User: The target is a helix-turn-helix transcriptional regulator from Liquorilactobacillus: MNDIKDNEKFDIASARVKAKLTQEQMSKRLGMSKRTYIKYEKGENFLRIDKAWKLAEICNIPFDRIIFFKGYYTSSVVKEPVTE
The starting minibinder is: DEEEEDEDEEEIKLSEEERKRIIKYLMKMLRSLIKLAEKSDNPKVKELAKELRKVRREARKVYESGDFKMDEIDNLLFKVVTLRAQLEDALAQ

Predicted starting complex, target first:
């Protein structure tokens, strides 16, 4: 289906790539180590609102177009596509 | 080599205006989710709609308090994301 691309939605990693930033550059802007940042991209940790909001600003993507909790969906709550 | 165990995350200080904007975004998301949930007769979806309306009242209280505590906003985000996921799952059945 054409909706498989999540239409207008991004996960954390794709939002960063769209902004043309490396993981190291993004982690620095968010005030964390690269290692910690990578855990958020993998969905191993839950990104707090201060970081989530800032990430959307850095990427110039509306906050509601970024899926910050992809791993959360796959680990416990939802098996369906996470976008609307 | 677990540098993250030393609490290497710095809190980002958001302005009062930014915190207010975030709450408004969450309320907008809640409004959309409630509207979507109200289209269904599914009992699970009806239960989720009740929970979404409860979170909307919580978000309104935080917005109207004028205090905009980051802990409260973060809690609202967690609830919105969780309920959104549960709603999407229930609607897929």
């Amino acid at each position: 289906m054409n909706d498989i691309k999540d239409n207008e939605k991004f996960d954390i990693a794709s939002a960063r790539v769209k902004a043309k930033l490396t993981q190291e550059q993004m982690s620095k802007r968010l005030g964390m180590s690269k290692r910690t940042y990578i855990k958020y991209e993998k969905g191993e940790n839950f990104l707090r609102i201060d970081k989530a909001w800032k990430l959307a600003e850095i990427c110039n993507i509306p906050f509601d177009r970024i899926i910050f909790f992809k791993g959360y969906y796959t680990s416990s709550v939802v098996k369906e596509p996470v976008t609307e | 080599d677990e540098e993250e165990e030393d609490e290497d995350e710095e809190e980002i200080k958001l302005s009062e205006e930014e915190r207010k904007r975030i709450i408004k975004y969450l309320m907008k998301m809640l409004r959309s989710l409630i509207k979507l949930a109200e289209k269904s007769d599914n009992p699970k979806v009806k239960e989720l709609a009740k929970e979404l309306r409860k979170v909307r009242r919580e978000a309104r209280k935080v917005y109207e308090s004028g205090d905009f505590k980051m802990d409260e906003i973060d809690n609202l985000l967690f609830k919105v994301v969780t309920l959104r996921a549960q709603l999407e799952d229930a609607l897929a059945q």
How does it sit?

Expert: Binder helices 2 and 4 cover a hydrophobic patch around target Phe46, Ile49, Trp53 and Phe63. The binder's first helix and following loop run along target Gly31 to Tyr40 and past Asp50. All structures and binding effects here are computed predictions, not experimental measurements.

User: The first trial mutates binder Asp74 to Ser, Val81 to Glu and Glu88 to Ala. Asp74 salt-bridges target Arg48, Val81 contacts target Phe69 and Tyr73, and Glu88 has no steady partner. Tighter or looser binding?

Expert: Much tighter, as predicted, making this the incumbent. Ser74 loses the salt bridge but keeps a hydrogen bond to the target's Ile49 backbone. Glu81 hydrogen-bonds to the backbone of target Phe68 and Phe69. That anchoring may help, though no mutation is isolated.

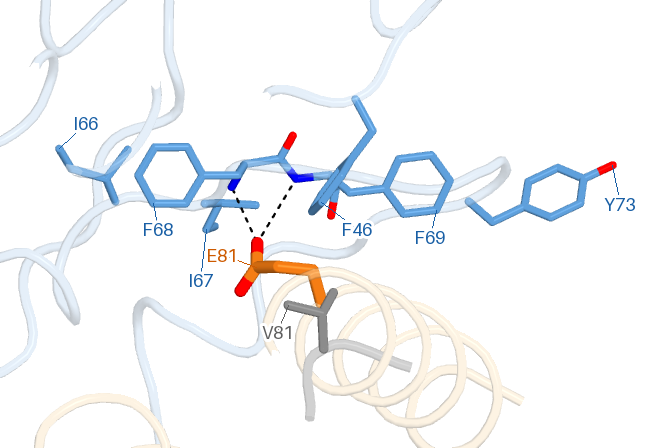
Val81 to Glu near target Phe46, Phe68 and Phe69, with the old side chain gray, the new orange and target residues blue. Here and below, any dashes link polar atoms that lie close in one sampled model; the text goes by what most predictions agree on, which may be fewer bonds.

User: Binder Glu3 grazes target Arg35, while Glu9 lies against target Met32 and Thr36 and hydrogen-bonds to Tyr40. Do Glu3 to Leu and Glu9 to Lys weaken the interaction?

Expert: Yes, the modelled interaction weakens. Leu3 still only grazes, and Lys9 holds no steady contact. Lysine cannot accept tyrosine's hydrogen bond, making it the likelier culprit.

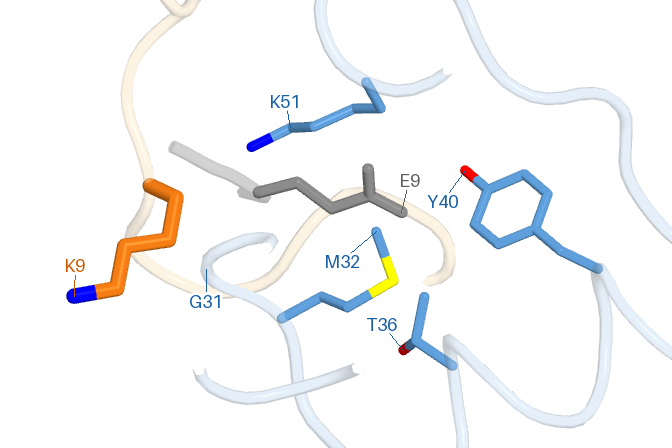
Glu9 to Lys near target Met32, Thr36 and Tyr40.

User: Binder loop residue Leu14 rests on target Asp50 and Trp53; Glu18 touches Trp53 near target Glu57. What is your best estimate for Leu14 to Lys with Glu18 to Ser?

Expert: Binding weakens greatly, by this estimate, and no reliable pose emerges. Replacing a hydrophobic contact with a charge may be responsible.

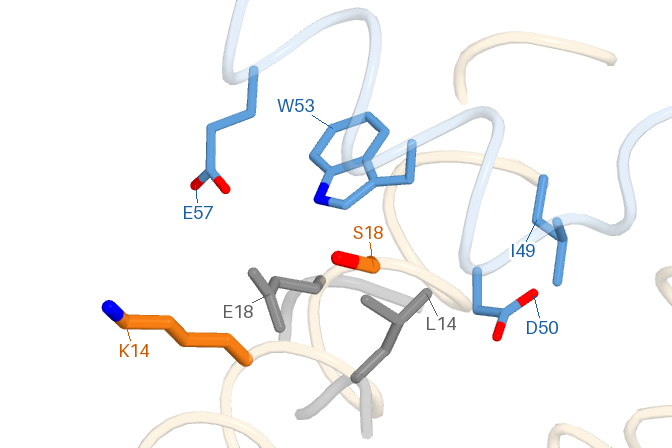
Leu14 to Lys and Glu18 to Ser, overlaid on the earlier pose, near target Asp50, Trp53 and Glu57.

User: Binder Asp89, on helix 4, brushes target Tyr73. Is the Asp89 to His variant stronger or weaker than the incumbent?

Expert: Neither; it is predicted to be about on par, and is not kept. His89 settles against Tyr73, apparently adding little.

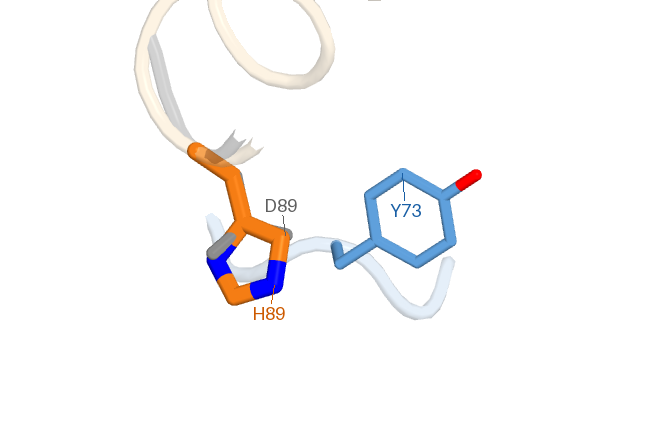
Asp89 to His beside target Tyr73, with the old binder overlaid on the new pose.

User: Tighter or looser with Asp89 to His plus Glu3 to Trp, given those same light contacts with target Tyr73 and Arg35?

Expert: Tighter in the prediction, and both join the incumbent. His89 again meets Tyr73. Since it changes little alone, Trp3 or the pairing seems responsible, but Trp3 has no steady partner, so the contacts don't explain the gain.

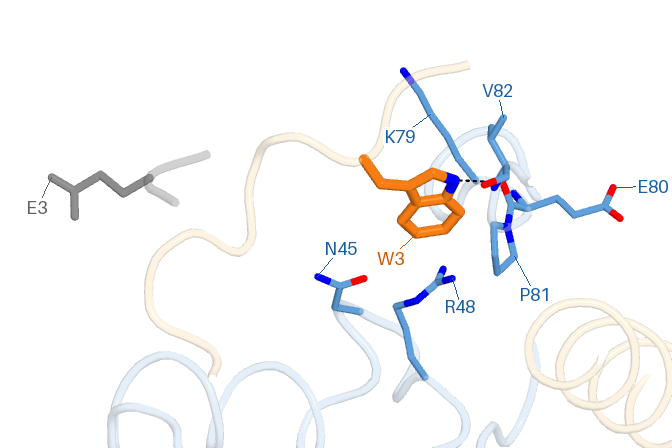
Glu3 to Trp near target Asn45, Arg48 and Lys79 to Val82, with the old binder overlaid on the new pose.

User: Binder Phe78 touches target Phe46, Val78, Glu80 and Pro81. Does Phe78 to Tyr weaken the interaction?

Expert: No, the computed interaction is essentially unaffected, so the incumbent stays. Tyr78 retains only Phe46, suggesting that this aromatic contact matters more than the others.

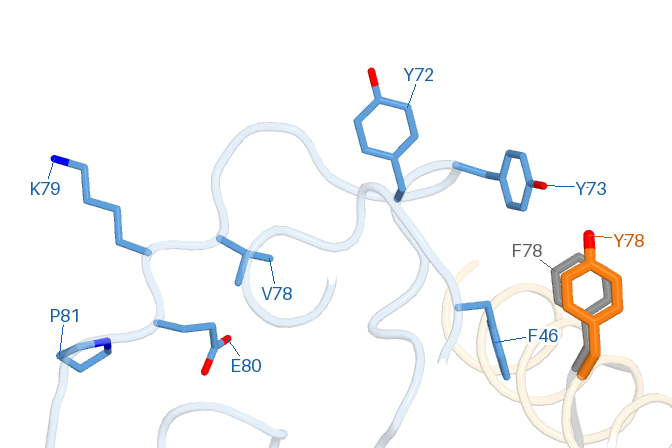
Phe78 to Tyr near target Phe46, Val78, Glu80 and Pro81.

User: Would you estimate that Leu14 to Arg, at that binder contact with target Asp50 and Trp53, strengthens, weakens or preserves binding?

Expert: It weakens it sharply, by this estimate, leaving no dependable pose. This mutation suffices alone. Despite the nearby aspartate, the site seems to need hydrophobic packing rather than positive charge.

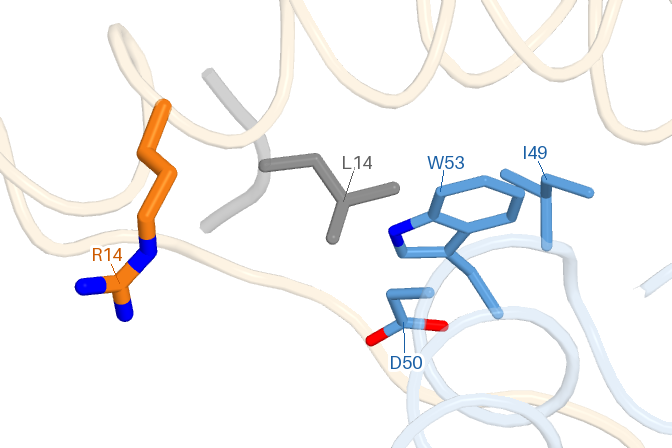
Leu14 to Arg, overlaid on the earlier pose, near target Ile49, Asp50 and Trp53.

User: Binder Thr82 just reaches target Phe69. Is the Thr82 to Val variant stronger or weaker?

Expert: About level with the incumbent in the model, and not adopted. Val82 and binder Glu81 and Ala85 now pack against Phe69, so extra contact need not bring a gain.

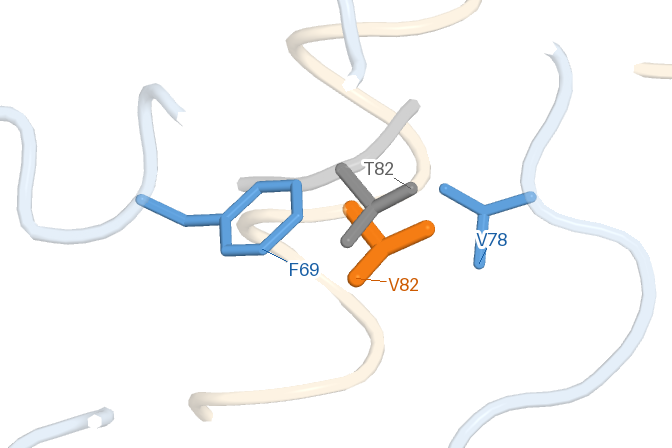
Thr82 to Val near target Phe69 and Val78.

User: On helix 4, binder Met70 contacts target Ile49 and Asp50, Leu77 contacts target Phe46, Ile49, Phe63 and Phe68, and His89 contacts target Tyr73. Tighter or looser after Met70 to Val, Leu77 to Ser and His89 to Met?

Expert: Looser, the prediction says. Val70 hardly reaches the target, Met89 loses its partner, and Ser77 keeps only Phe46. Binder Glu81 also loses its hydrogen bond to Phe69. Small, polar serine plausibly leaves the hydrophobic pocket underfilled.

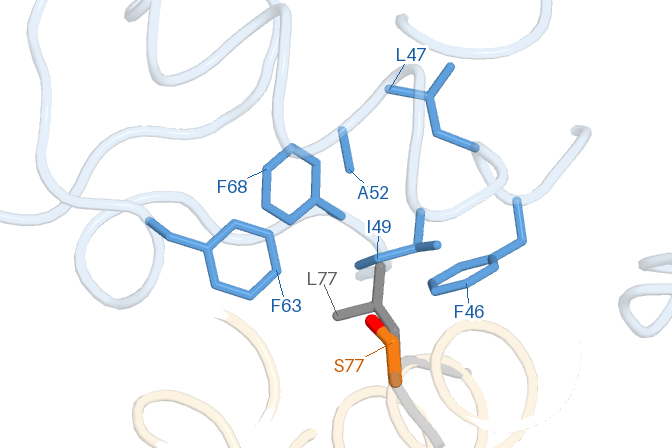
Leu77 to Ser among target Phe46, Ile49, Phe63 and Phe68.

User: Binder Glu11 skims target Asp50 and Lys51. On helix 2, Ile22 and Tyr25 share target Trp53 and Phe63, also touching Ile49 and Asp64 respectively. Do Glu11 to Asp, Ile22 to Tyr and Tyr25 to Val weaken the interaction?

Expert: Yes, the predicted weakening is large. Asp11 salt-bridges target Arg48 but sits near the like-charged Asp50. Tyr22 keeps the same partners, while Val25 loses Asp64. Crowding at 22 or charge repulsion could contribute, but the blame cannot be separated.

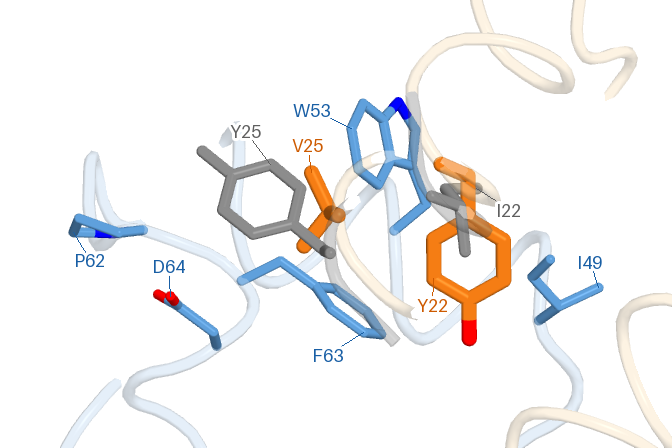
Ile22 to Tyr and Tyr25 to Val near target Ile49, Trp53, Phe63 and Asp64.

User: What is your estimate for binder Tyr25 to Ile, where the ring meets target Trp53, Phe63 and Asp64?

Expert: It strengthens binding, by this estimate, and enters the incumbent. Ile25 keeps those partners, and binder Leu14 gains target Ile49, although binder Lys28 loses a salt bridge to Asp64. A more compact hydrophobe may let the helix seat better.

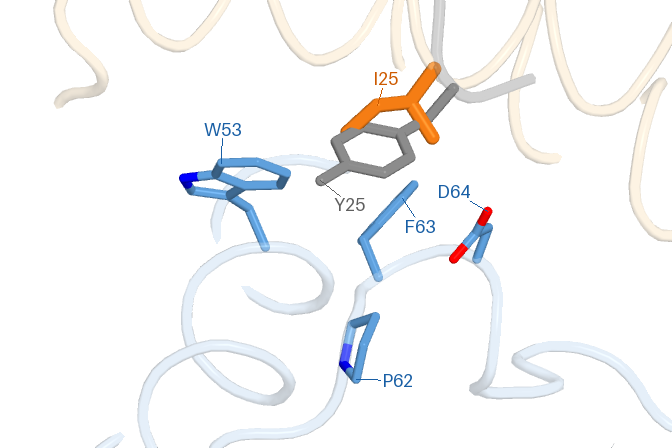
Tyr25 to Ile near target Trp53, Phe63 and Asp64.

User: Binder Glu11 still only skims target Asp50 and Lys51. Is the Glu11 to Phe variant stronger or weaker?

Expert: Weaker than the incumbent, as modelled. Phe11 and binder Glu9 and Glu10 engage target Arg48, while Leu14 loses Ile49. The loop may be drawn out of a better arrangement.

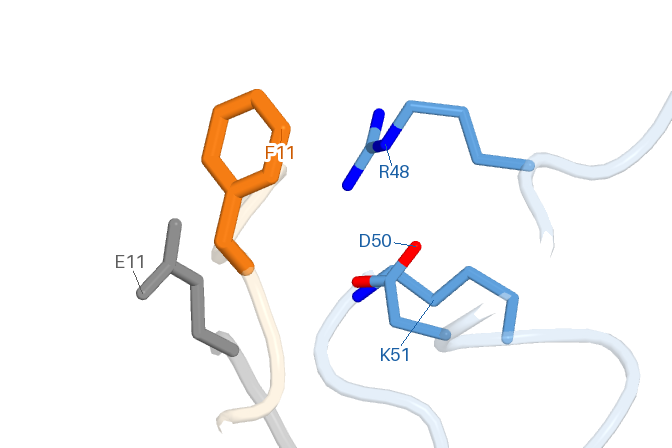
Glu11 to Phe near target Arg48, Asp50 and Lys51.

User: Binder Glu18 now grazes target Trp53, Leu77 rests on target Phe46 and Phe63, and Thr82 grazes target Phe69. Tighter or looser after Glu18 to Ile, Leu77 to Ile and Thr82 to Val?

Expert: Far looser by prediction, without a trustworthy pose. Val82 alone is tolerated earlier, pointing toward the isoleucines. Their beta branching might disturb the helices or the fit at 77.

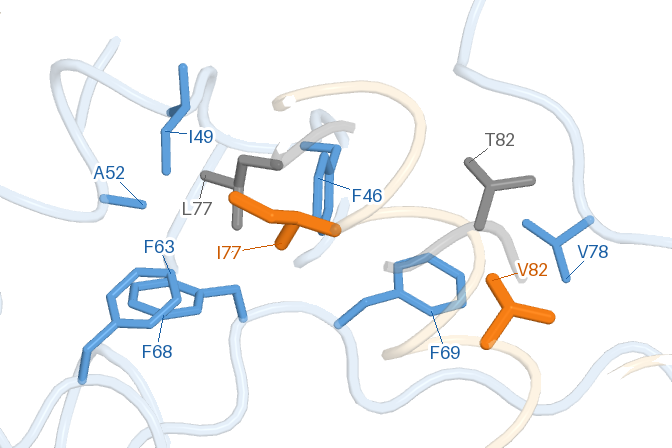
Leu77 to Ile and Thr82 to Val near target Phe46, Phe63 and Phe69.

User: Binder Ile22 lies on target Ile49 and Trp53. Ser74 touches target Arg48 and hydrogen-bonds to the Ile49 backbone. Do Ile22 to Val and Ser74 to Tyr weaken the interaction?

Expert: Yes, severely in the model, which finds no convincing pose. Tyrosine is probably too bulky so near the target's backbone, though valine may also leave a gap.

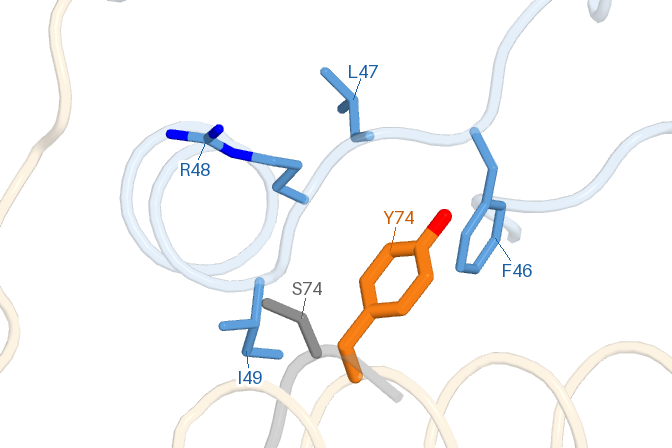
Ser74 to Tyr near target Phe46, Arg48 and Ile49.

User: Binder Leu30 has no steady target contact, and Met70 touches target Ile49 and Asp50. What is your estimate for Leu30 to Ala with Met70 to Val?

Expert: Binding is preserved, by this estimate, and the incumbent stands. Ala30 remains uninvolved and Val70 keeps Ile49. That tolerance strengthens the suspicion against Ser77 in the earlier trial containing Val70.

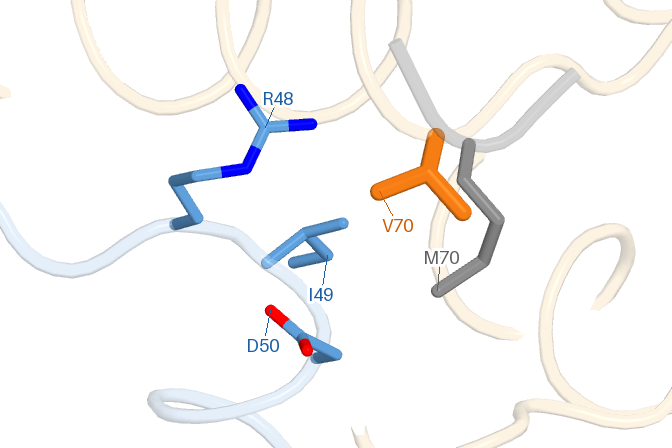
Met70 to Val near target Arg48, Ile49 and Asp50.

User: Binder Glu11 lightly touches target Asp50 and Lys51, and Glu81 hydrogen-bonds to the backbone of target Phe68 and Phe69. Is the variant with Glu11 to Asp and Glu81 to Ala stronger or weaker?

Expert: It is predicted to be weaker. Ala81 touches target Phe46 but cannot make those hydrogen bonds. Asp11 again pairs with target Arg48 near Asp50, and binder Leu14 loses Ile49. Either mutation could be responsible.

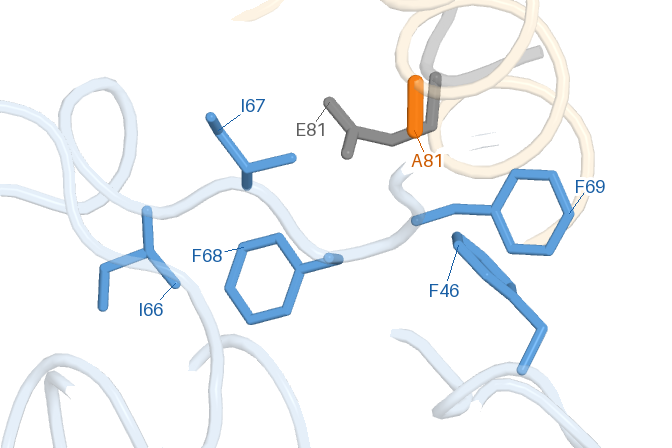
Glu81 to Ala near target Phe46, Phe68 and Phe69.

User: Which design is best overall?

Expert: The incumbent carrying Trp3, Ile25, Ser74, Glu81, Ala88 and His89, predicted to bind far better than the start: DEWEEDEDEEEIKLSEEERKRIIKILMKMLRSLIKLAEKSDNPKVKELAKELRKVRREARKVYESGDFKMDEISNLLFKVETLRAQLAHALAQ

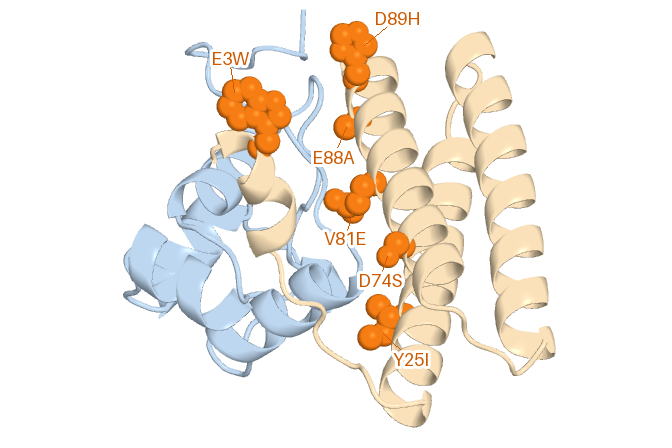
The final complex, target pale blue and binder pale orange, with changed side chains as orange spheres.

User: What does this target want from a binder?

Expert: The predictions favor hydrophobic side chains at binder 14, 22, 25 and 77, covering target Ile49, Trp53, Phe63 and Phe46, with an aromatic at 78. The clearest evidence supports leucine over arginine at 14 and isoleucine over tyrosine at 25.

They also appear to favor hydrogen bonds from a small Ser74 and from Glu81 to the target's backbone, and from Glu9 to target Tyr40, though these mutations are never tested alone.

They disfavor positive charge at 14 and, less certainly, bulk at 74 or replacing Leu77. Reaching for target Arg48 from binder position 11 accompanies weaker predicted binding each time.